Substitutions in a helical minibinder against bacterial malate dehydrogenase

The starting design was a 70-residue minibinder that laid its first two helices against a bacterial malate dehydrogenase, the enzyme that interconverts malate and oxaloacetate. All structures and outcomes described here were computed, by predicting each complex and evaluating its interface, and none was measured.

Target sequence: MRKKISIIGAGNVGASTAQLIAQAGFADIVLFDIAEGMPQGKALDIAEACPLWNSPSSVKGTNNYADTKGSDIVLITAGFPRKPNMSRDDLLHANAEVIRAAAGAIAKTSPKAVIIVVTNPMDVMAQLAWKTTGFPYTRVMGMGGILDSSRLRTFLAWELNISPEDIEAIVLGGHGDQMVPLPRFTTAKGIPVTELLKPKTIESLIHRTRSGGAEIVSLLKSGSAYYAPSAAAFQMIKAIALDEKRMLPCAAYLNGEYGIKDVYLGVPVVLGKDGVEKIVEVKLTKEEKAQLKESCSSVKKLIKKLLI

Starting design: DDDERARRKRLQAILKKIAKQNKEEGDDELYRQALEFLIELSKGSDDPEDRKVYKEAKKELKELREEMAF

Backbone model:
């Protein structure tokens, strides 16, 4: 039987991720949103494309969590995006309620599911989802590092004038401004980028990566990125659904790894059918450790504000 | 330690603020999303204040849908 994947939030990221799954054809999709009609319309549109993709996937839109019953994987992307005019505390609390509602419902309908959280601030929202469900922490994770590293890979590929396929990059830490890129582990076909580019150039590309989402928002004028975020979520979903054992950077619960406890934070993990099957500990320099600790502190402040 | 009612009232205030800000900026999608959440949060309550929030959010959503149809 095909895997069942439920997507909570039928905005641009959720719907685009549903399309990628349907096009790939390895799973059936439930697209959920509280907005009556909207998930149904988007799901119907995607379903009508399945014959063109030669895809056996079913795509169902719903306003009812009951339709998510028995999901193998749940993606939570519902919530409000960050905008300059919105209070960070208001956004935090509004999105926390979105997560409590979604995770609470999923704990009832899909008690064996693996949960991927996209809702921002992603690291603390993943932790809130974990606390809300009571699931093993290996079955709750957040999407961040895959997107962050993909942006860096893109910029490096352009700078080197080579295929993005040939760049590997690792980004740790909290998603966004507090990310910790690791140039020492960033390569073009195994060749460290530190041998291919000047340090100042690498620093410039890292800076661009930290503001990657903001750059896209500025250019769009309204709305936010969803093509790369949905591709990043899709990669995680595929790795889990197909038991690929992919080594990917994403937010996982740390219980001593990197000298860090009691927080979800971006690290390299192995993703397979059981979720986070292994956390990969890389040896960090003193500076990298300090950056990661600072990133951890930032996430823990948000955990405190939510009293979790 | 806060009770469920106090927490719901704070969230309603936050969502009203989000709705107002996005309405003023002309971001109809986020304005709609905030209204949908207000309706969901307030639906089915016997509290007169919640019923008022529900009715006002439904009215604003109806007006938004009519505006978007033009």
């Amino acid at each position: 039987m095909r895997k069942k994947i439920s997507i909570i939030g039928a905005g641009n990221v959720g719907a685009s991720t549903a399309q990628l799954i349907a096009q790939a054809g390895f799973a059936d999709i439930v697209l959920f949103d509280i907005a009556e009609g909207m998930p149904q319309g988007k799901a119907l549109d995607i379903a009508e494309a399945c014959p063109l993709w030669n895809s056996p996937s079913s795509v169902k839109g719903t306003n009812n969590y009951a339709d998510t019953k028995g999901s193998d994987i749940v993606l939570i992307t519902a919530g409000f995006p960050r905008k300059p005019n919105m209070s960070r505390d208001d956004l935090l609390h509004a999105n926390a309620e979105v997560i409590r509602a979604a995770a609470g419902a999923i704990a009832k309908t899909s008690p064996k599911a693996v949960i991927i959280v996209v809702t921002n601030p992603m690291d603390v929202m993943a932790q809130l989802a974990w606390k809300t469900t009571g699931f093993p922490y290996t079955r709750v994770m957040g999407m961040g590092g895959i997107l962050d590293s993909s942006r860096l890979r893109t910029f490096l590929a352009w700078e080197l004038n080579i295929s993005p396929e040939d760049i590997e990059a690792i980004v740790l830490g909290g998603h966004g401004d507090q990310m910790v890129p690791l140039p020492r582990f960033t390569t073009a076909k195994g060749i460290p980028v530190t041998e291919l580019l000047k340090p100042k150039t690498i620093e410039s590309l890292i800076h661009r990566t930290r503001s990657g989402g903001a750059e896209i928002v500025s250019l769009l004028k309204s709305g936010s990125a969803y093509y790369a975020p949905s591709a990043a979520a899709f990669q995680m979903i595929k790795a889990i659904a197909l038991d690929e054992k992919r080594m990917l950077p994403c937010a996982a619960y740390l219980n001593g790894e990197y000298g860090i406890k009691d927080v979800y934070l971006g690290v390299p993990v192995v993703l397979g059918k059981d979720g986070v099957e292994k956390i990969v500990e890389v040896k960090l320099t003193k500076e990298e450790k300090a950056q990661l600790k600072e990133s951890c502190s930032s996430v823990k402040k948000l955990i405190k504000k939510l009293l979790i | 330690d806060d009770d469920e009612r106090a927490r719901r009232k704070r969230l309603q205030a936050i969502l009203k603020k989000i709705a107002k800000q996005n309405k003023e900026e002309g971001d109809d999608e986020l304005y709609r999303q905030a209204l949908e959440f207000l309706i969901e949060l307030s639906k089915g309550s016997d509290d007169p204040e919640d019923r008022k929030v529900y009715k006002e959010a439904k009215k604003e959503l109806k007006e938004l849908r009519e505006e978007m149809a033009f």

The binder gathered L15, I18, Q33, A34 and F37 around F80, on a target loop. Binder helix 1 also ran along a target helix, where R7 paired with E97 and K17 with D90. Near the turn between the binder helices, N22, E25 and D27 converged on target K83, while binder E36 and F37 reached target I34. Each variant was built on the best design so far, called the reference, and compared with it.

D27N scored far below the starting design. Binder D27, in the loop between the helices, had formed a salt bridge with target K83, and with asparagine there the model could not place the binder with confidence. Asparagine has nearly the same shape but no charge, which suggests that the negative charge helped anchor this end of the interface. D27 was retained.

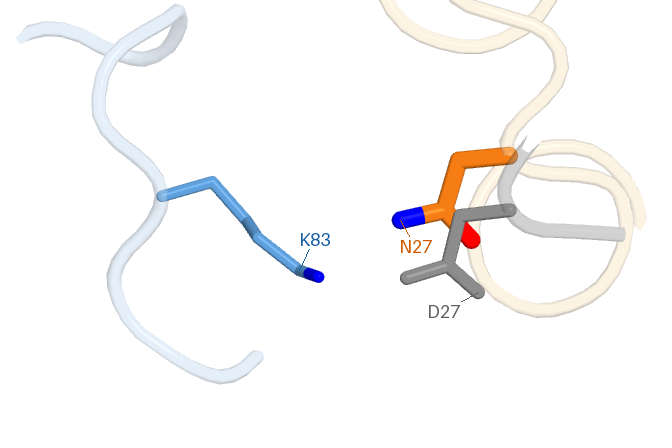
Binder substitution D27N beside target K83, with the old side chain gray, the new one orange and target residues blue. Here and below, any dashes link polar atoms that lie close in one sampled model; the text goes by what most predictions agree on, which may be fewer bonds.

With Q33R, the modelled interface improved, and this variant became the reference. The arginine, on helix 2, kept both of the glutamine's contacts, a hydrogen bond to the backbone of target G79 and packing against target F80. Its longer hydrocarbon stem may have covered the loop better, though the contacts did not show a clear cause. The improvement came despite binder E36 now lying near the similarly charged target D33.

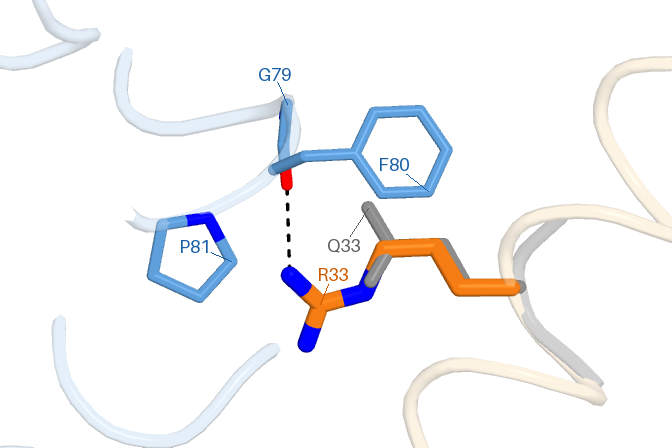
Binder substitution Q33R with target G79, F80 and P81.

K16W/F37Y was favored by the calculation, and both substitutions were carried forward. Position 16, on helix 1, had no lasting contact with the target as either lysine or tryptophan. On helix 2, Y37 preserved the phenylalanine's packing against target I34, F80 and V98 and added a hydrogen bond to the backbone of target G79. A hydroxyl can suit a greasy site bordered by exposed backbone, but neither substitution was tested alone, so the gain could not be assigned to one.

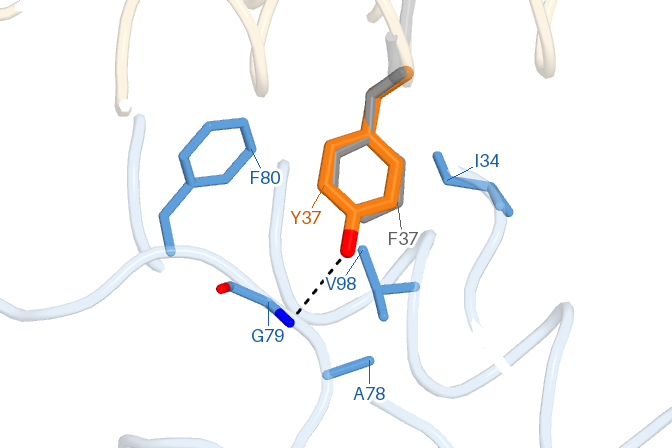
Binder substitution F37Y with target I34, A78, G79, F80 and V98.

Q21Y was less likely to bind than the reference, by the model, and was dropped. Q21, on helix 1, had been hydrogen-bonded to the backbone of target N85. The tyrosine instead lay against target K83, N85 and M86, and binder I14 picked up target H93, but the salt bridge between binder E25 and target K83 disappeared. The large ring may have crowded the polar groups around that lysine.

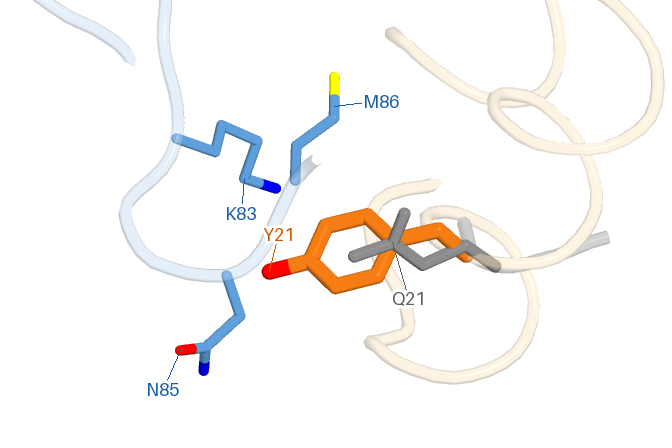
Binder substitution Q21Y with target K83, N85 and M86.

R32L was expected to reduce affinity sharply, so the arginine stayed. On helix 2, R32 had only grazed target A35, and the leucine made no consistent contact. So small a difference did not explain so large a drop. An effect on the binder's own helix or charge balance was possible, but unproven.

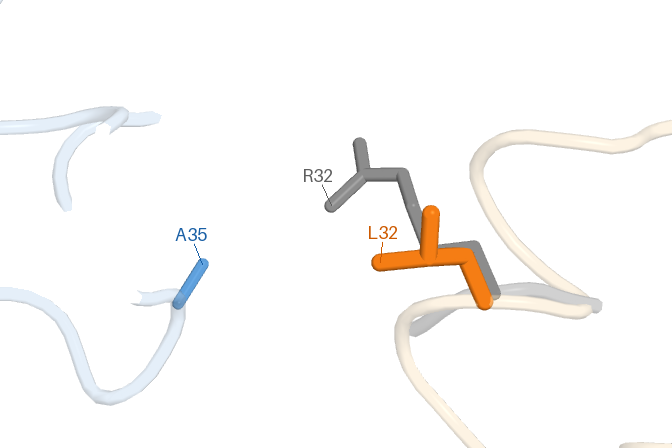
Binder substitution R32L near target A35.

Q21I scored above the reference and replaced it. The isoleucine gave up the hydrogen bond to the backbone of target N85 and rested against target N85 and M86. Unlike tyrosine, it left the salt bridge from binder E25 intact, so a compact hydrophobic group appeared to fit this part of the loop better than a ring. Contacts also shifted on helix 2: binder R33 exchanged a salt bridge with target D33, present in the preceding reference, for its earlier hydrogen bond to target G79, and binder Y37 lost its own bond to that backbone.

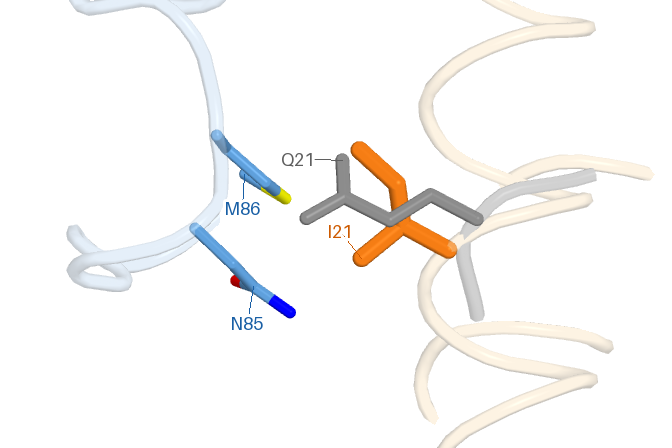
Binder substitution Q21I with target N85 and M86.

The modelled interface deteriorated greatly with R33N, which was discarded. The asparagine still bonded to the backbone of target G79 and touched target F80, while binder L30 lost its packing against target K83. Keeping the hydrogen bond was evidently not enough. A short polar side chain may have supported the target loop less well, although the visible change was modest for such a loss.

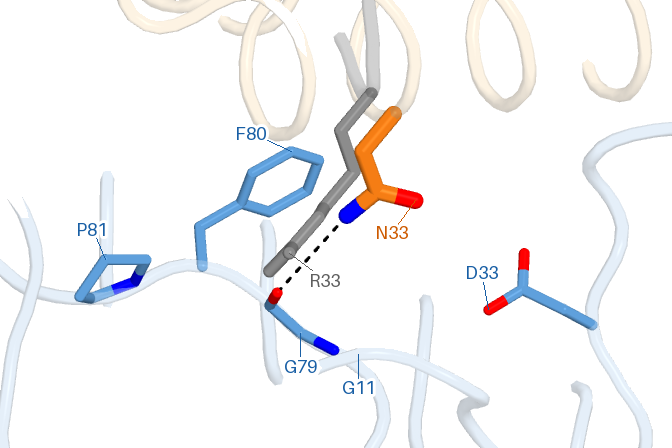
Binder substitution R33N with target G11, D33, G79, F80 and P81.

The calculation disfavored E29Y, and the reference was unchanged. Near the start of helix 2, the glutamate had brushed target M38, and the tyrosine only brushed target G11. Elsewhere, binder R33 left target G79 and F80 to pair with target D33, while binder L11 and K17 gained packing on target H93 and D90. The ring found little surface of its own, and the rearrangement around it was apparently a poor trade.

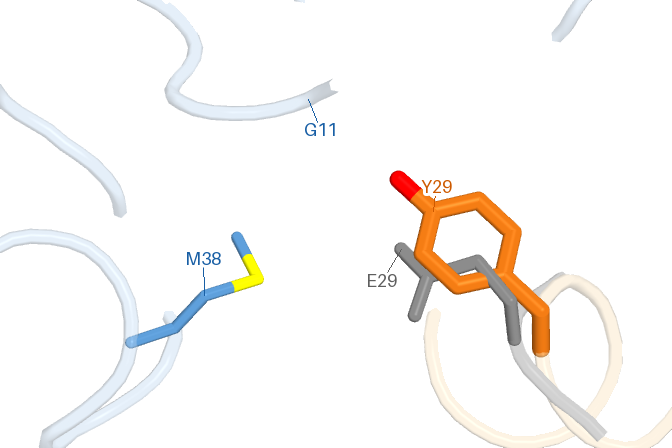
Binder substitution E29Y with target G11 and M38.

L41F was expected to enhance affinity and became the new reference. The leucine, farther along helix 2, had made no sustained contact, whereas the phenylalanine reached E97 and A101 on the target helix. Alanine leaves room for a neighbouring ring, and the stem of a glutamate offers nonpolar surface, so the larger side chain probably filled an unused space. Binder R7, K17 and E25 also gained packing against target E97, D90 and N85, respectively.

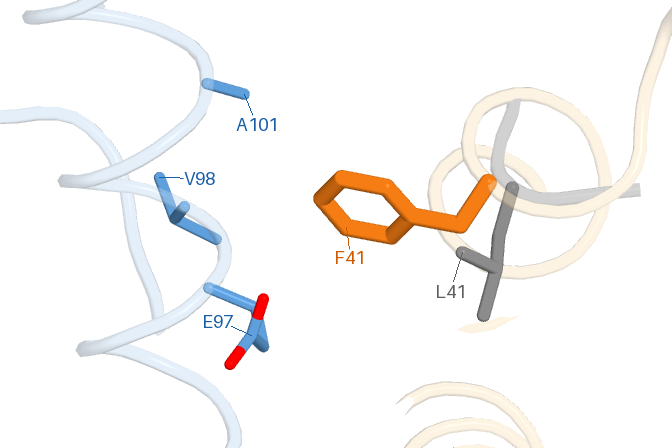
Binder substitution L41F with target E97, V98 and A101.

L30T scored about level with the reference and was not adopted. The leucine on helix 2 had leaned on target P81 and K83, while the smaller threonine touched target F80. Binder Y37 regained its hydrogen bond to target G79, but binder R33 lost contact with target F80, and binder F41 with target E97. These changes may have roughly cancelled.

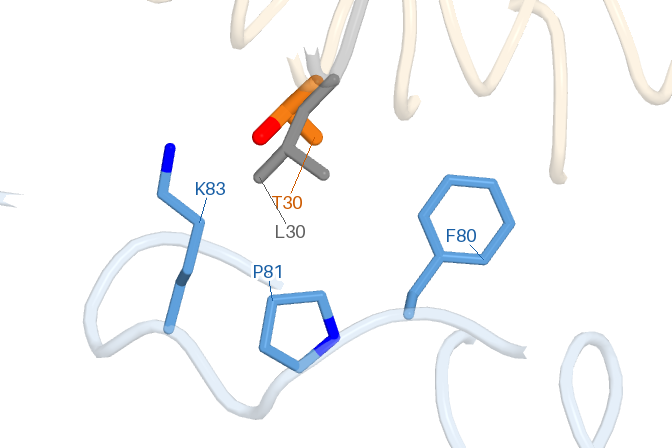
Binder substitution L30T with target F80, P81 and K83.

R33N/E36T scored below the reference, and neither substitution was kept. Binder N33 stayed against target F80 without the hydrogen bond to target G79, and binder T36 held target I34 but no longer reached A35. Binder K17, E25 and L30 also lost packing against target D90, N85 and K83, respectively. The direction agreed with the earlier result for R33N alone, though this pair by itself could not separate the two effects.

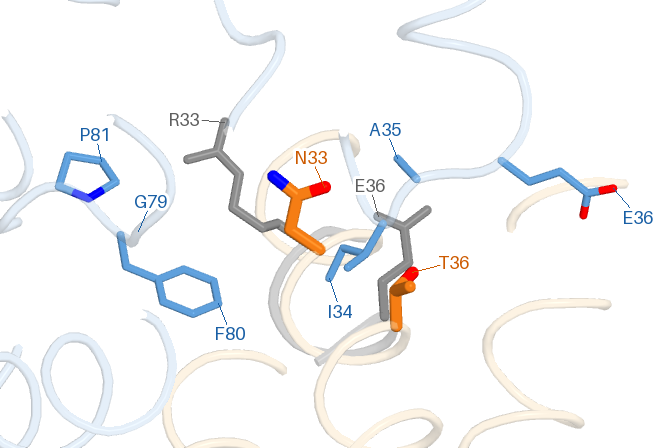
Binder substitutions R33N/E36T with target I34, A35, E36, G79, F80 and P81.

E25A left predicted affinity essentially unchanged, and the glutamate remained. At the end of helix 1, it had formed a salt bridge with target K83 and both bonded to and packed against target N85. The alanine kept only a marginal contact with that asparagine. Binder E25 thus seemed more dispensable than D27, and the loss of its salt bridge was probably not enough to explain the Q21Y result.

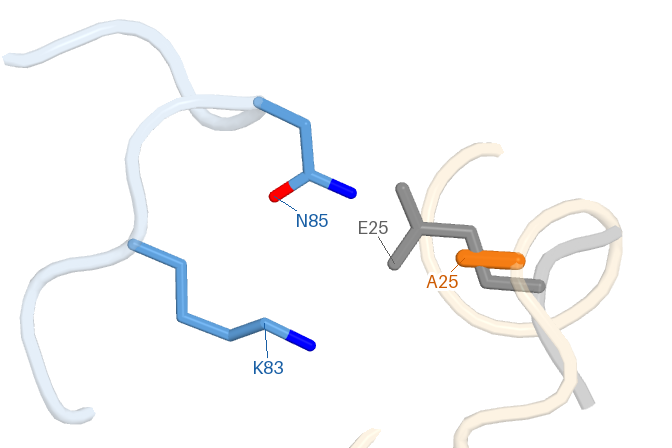
Binder substitution E25A with target K83 and N85.

By the model, K9V was about as likely to bind as the reference, which stayed in place. Neither side chain at this helix 1 position engaged the target consistently. Binder E36 came near the negative charge of target D33, and binder K17 lost packing against target D90, with no evident net cost.

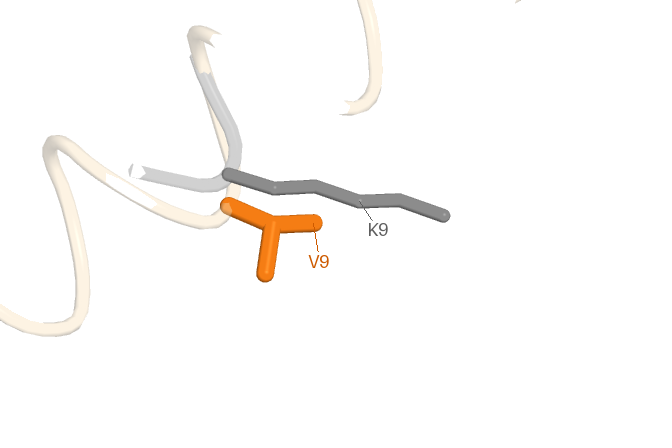
Binder substitution K9V, with no target residue close enough to be drawn.

E36T alone was neither favored nor disfavored, and was set aside. The threonine kept the contact with target I34 and gave up A35. Binder R32 gained a hydrogen bond to the backbone of the target's own E36, while binder R7, K17 and I18 lost packing against target E97, D90 and M86. This neutral result pointed to R33N as the likelier cause of the drop in R33N/E36T.

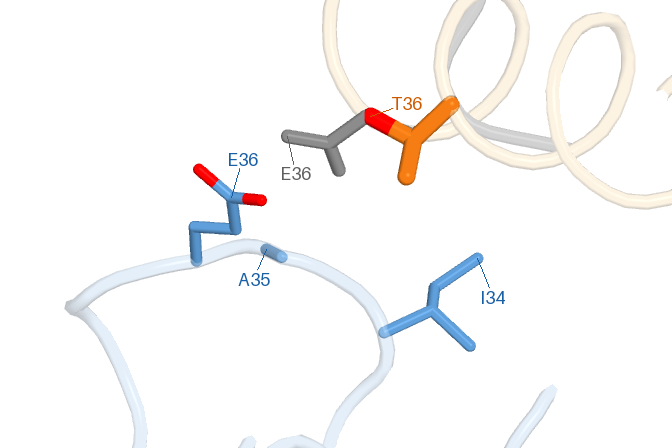
Binder substitution E36T with target I34, A35 and E36.

R33L made no appreciable difference to the modelled interface, and the arginine was retained. The leucine packed against target F80 but could not bond to target G79 through its side chain. Since leucine matched arginine, while glutamine and especially asparagine fell short, nonpolar surface against the loop probably mattered more here than charge or the hydrogen bond.

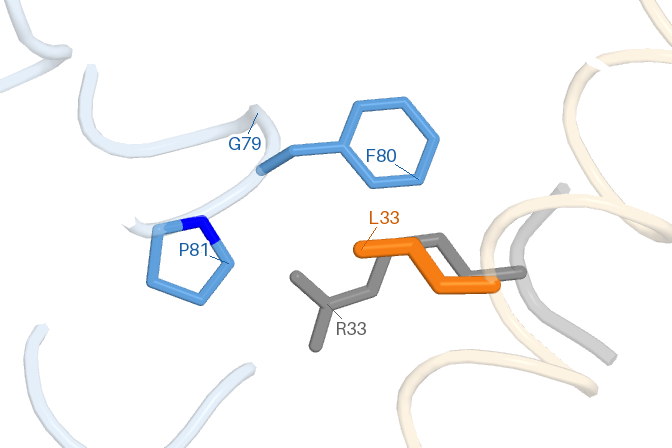
Binder substitution R33L with target G79, F80 and P81.

The best design overall was the reference established by L41F, carrying K16W/Q21I/Q33R/F37Y/L41F. It scored far above the starting design, and its interface was predicted with confidence.

Final design: DDDERARRKRLQAILWKIAKINKEEGDDELYRRALEYLIEFSKGSDDPEDRKVYKEAKKELKELREEMAF

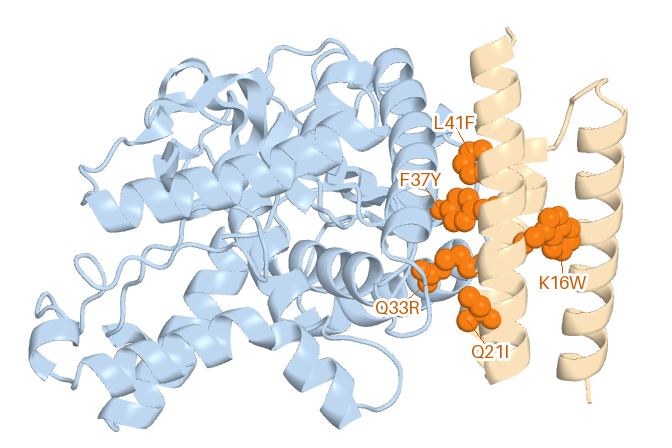
The whole final complex, with the target pale blue, the binder pale orange and the side chains that differ from the start as orange spheres.

Against this target, the predictions favored a binder that enclosed target F80 with largely nonpolar surface, supplied by L15, I18, A34, Y37 and the stem of R33. Binder position 33 did best with arginine or leucine, position 21 with a compact hydrophobe against target N85 and M86, and position 41 with an aromatic ring against target E97 and A101. Tyrosine at 37 was favored in combination with W16, its separate contribution unknown. Among the charges, the calculation supported an acid at binder 27 facing target K83 and, for unclear reasons, arginine at 32. The salt bridges from binder R7 and K17 to target E97 and D90 remained in the final design but were never tested directly.

Binder positions 9, 25, 30 and 36 tolerated the replacements tried. The changes to avoid, by the model, were neutralizing D27, replacing R32 with leucine, shortening position 33 to asparagine, and placing tyrosine at 21 or 29.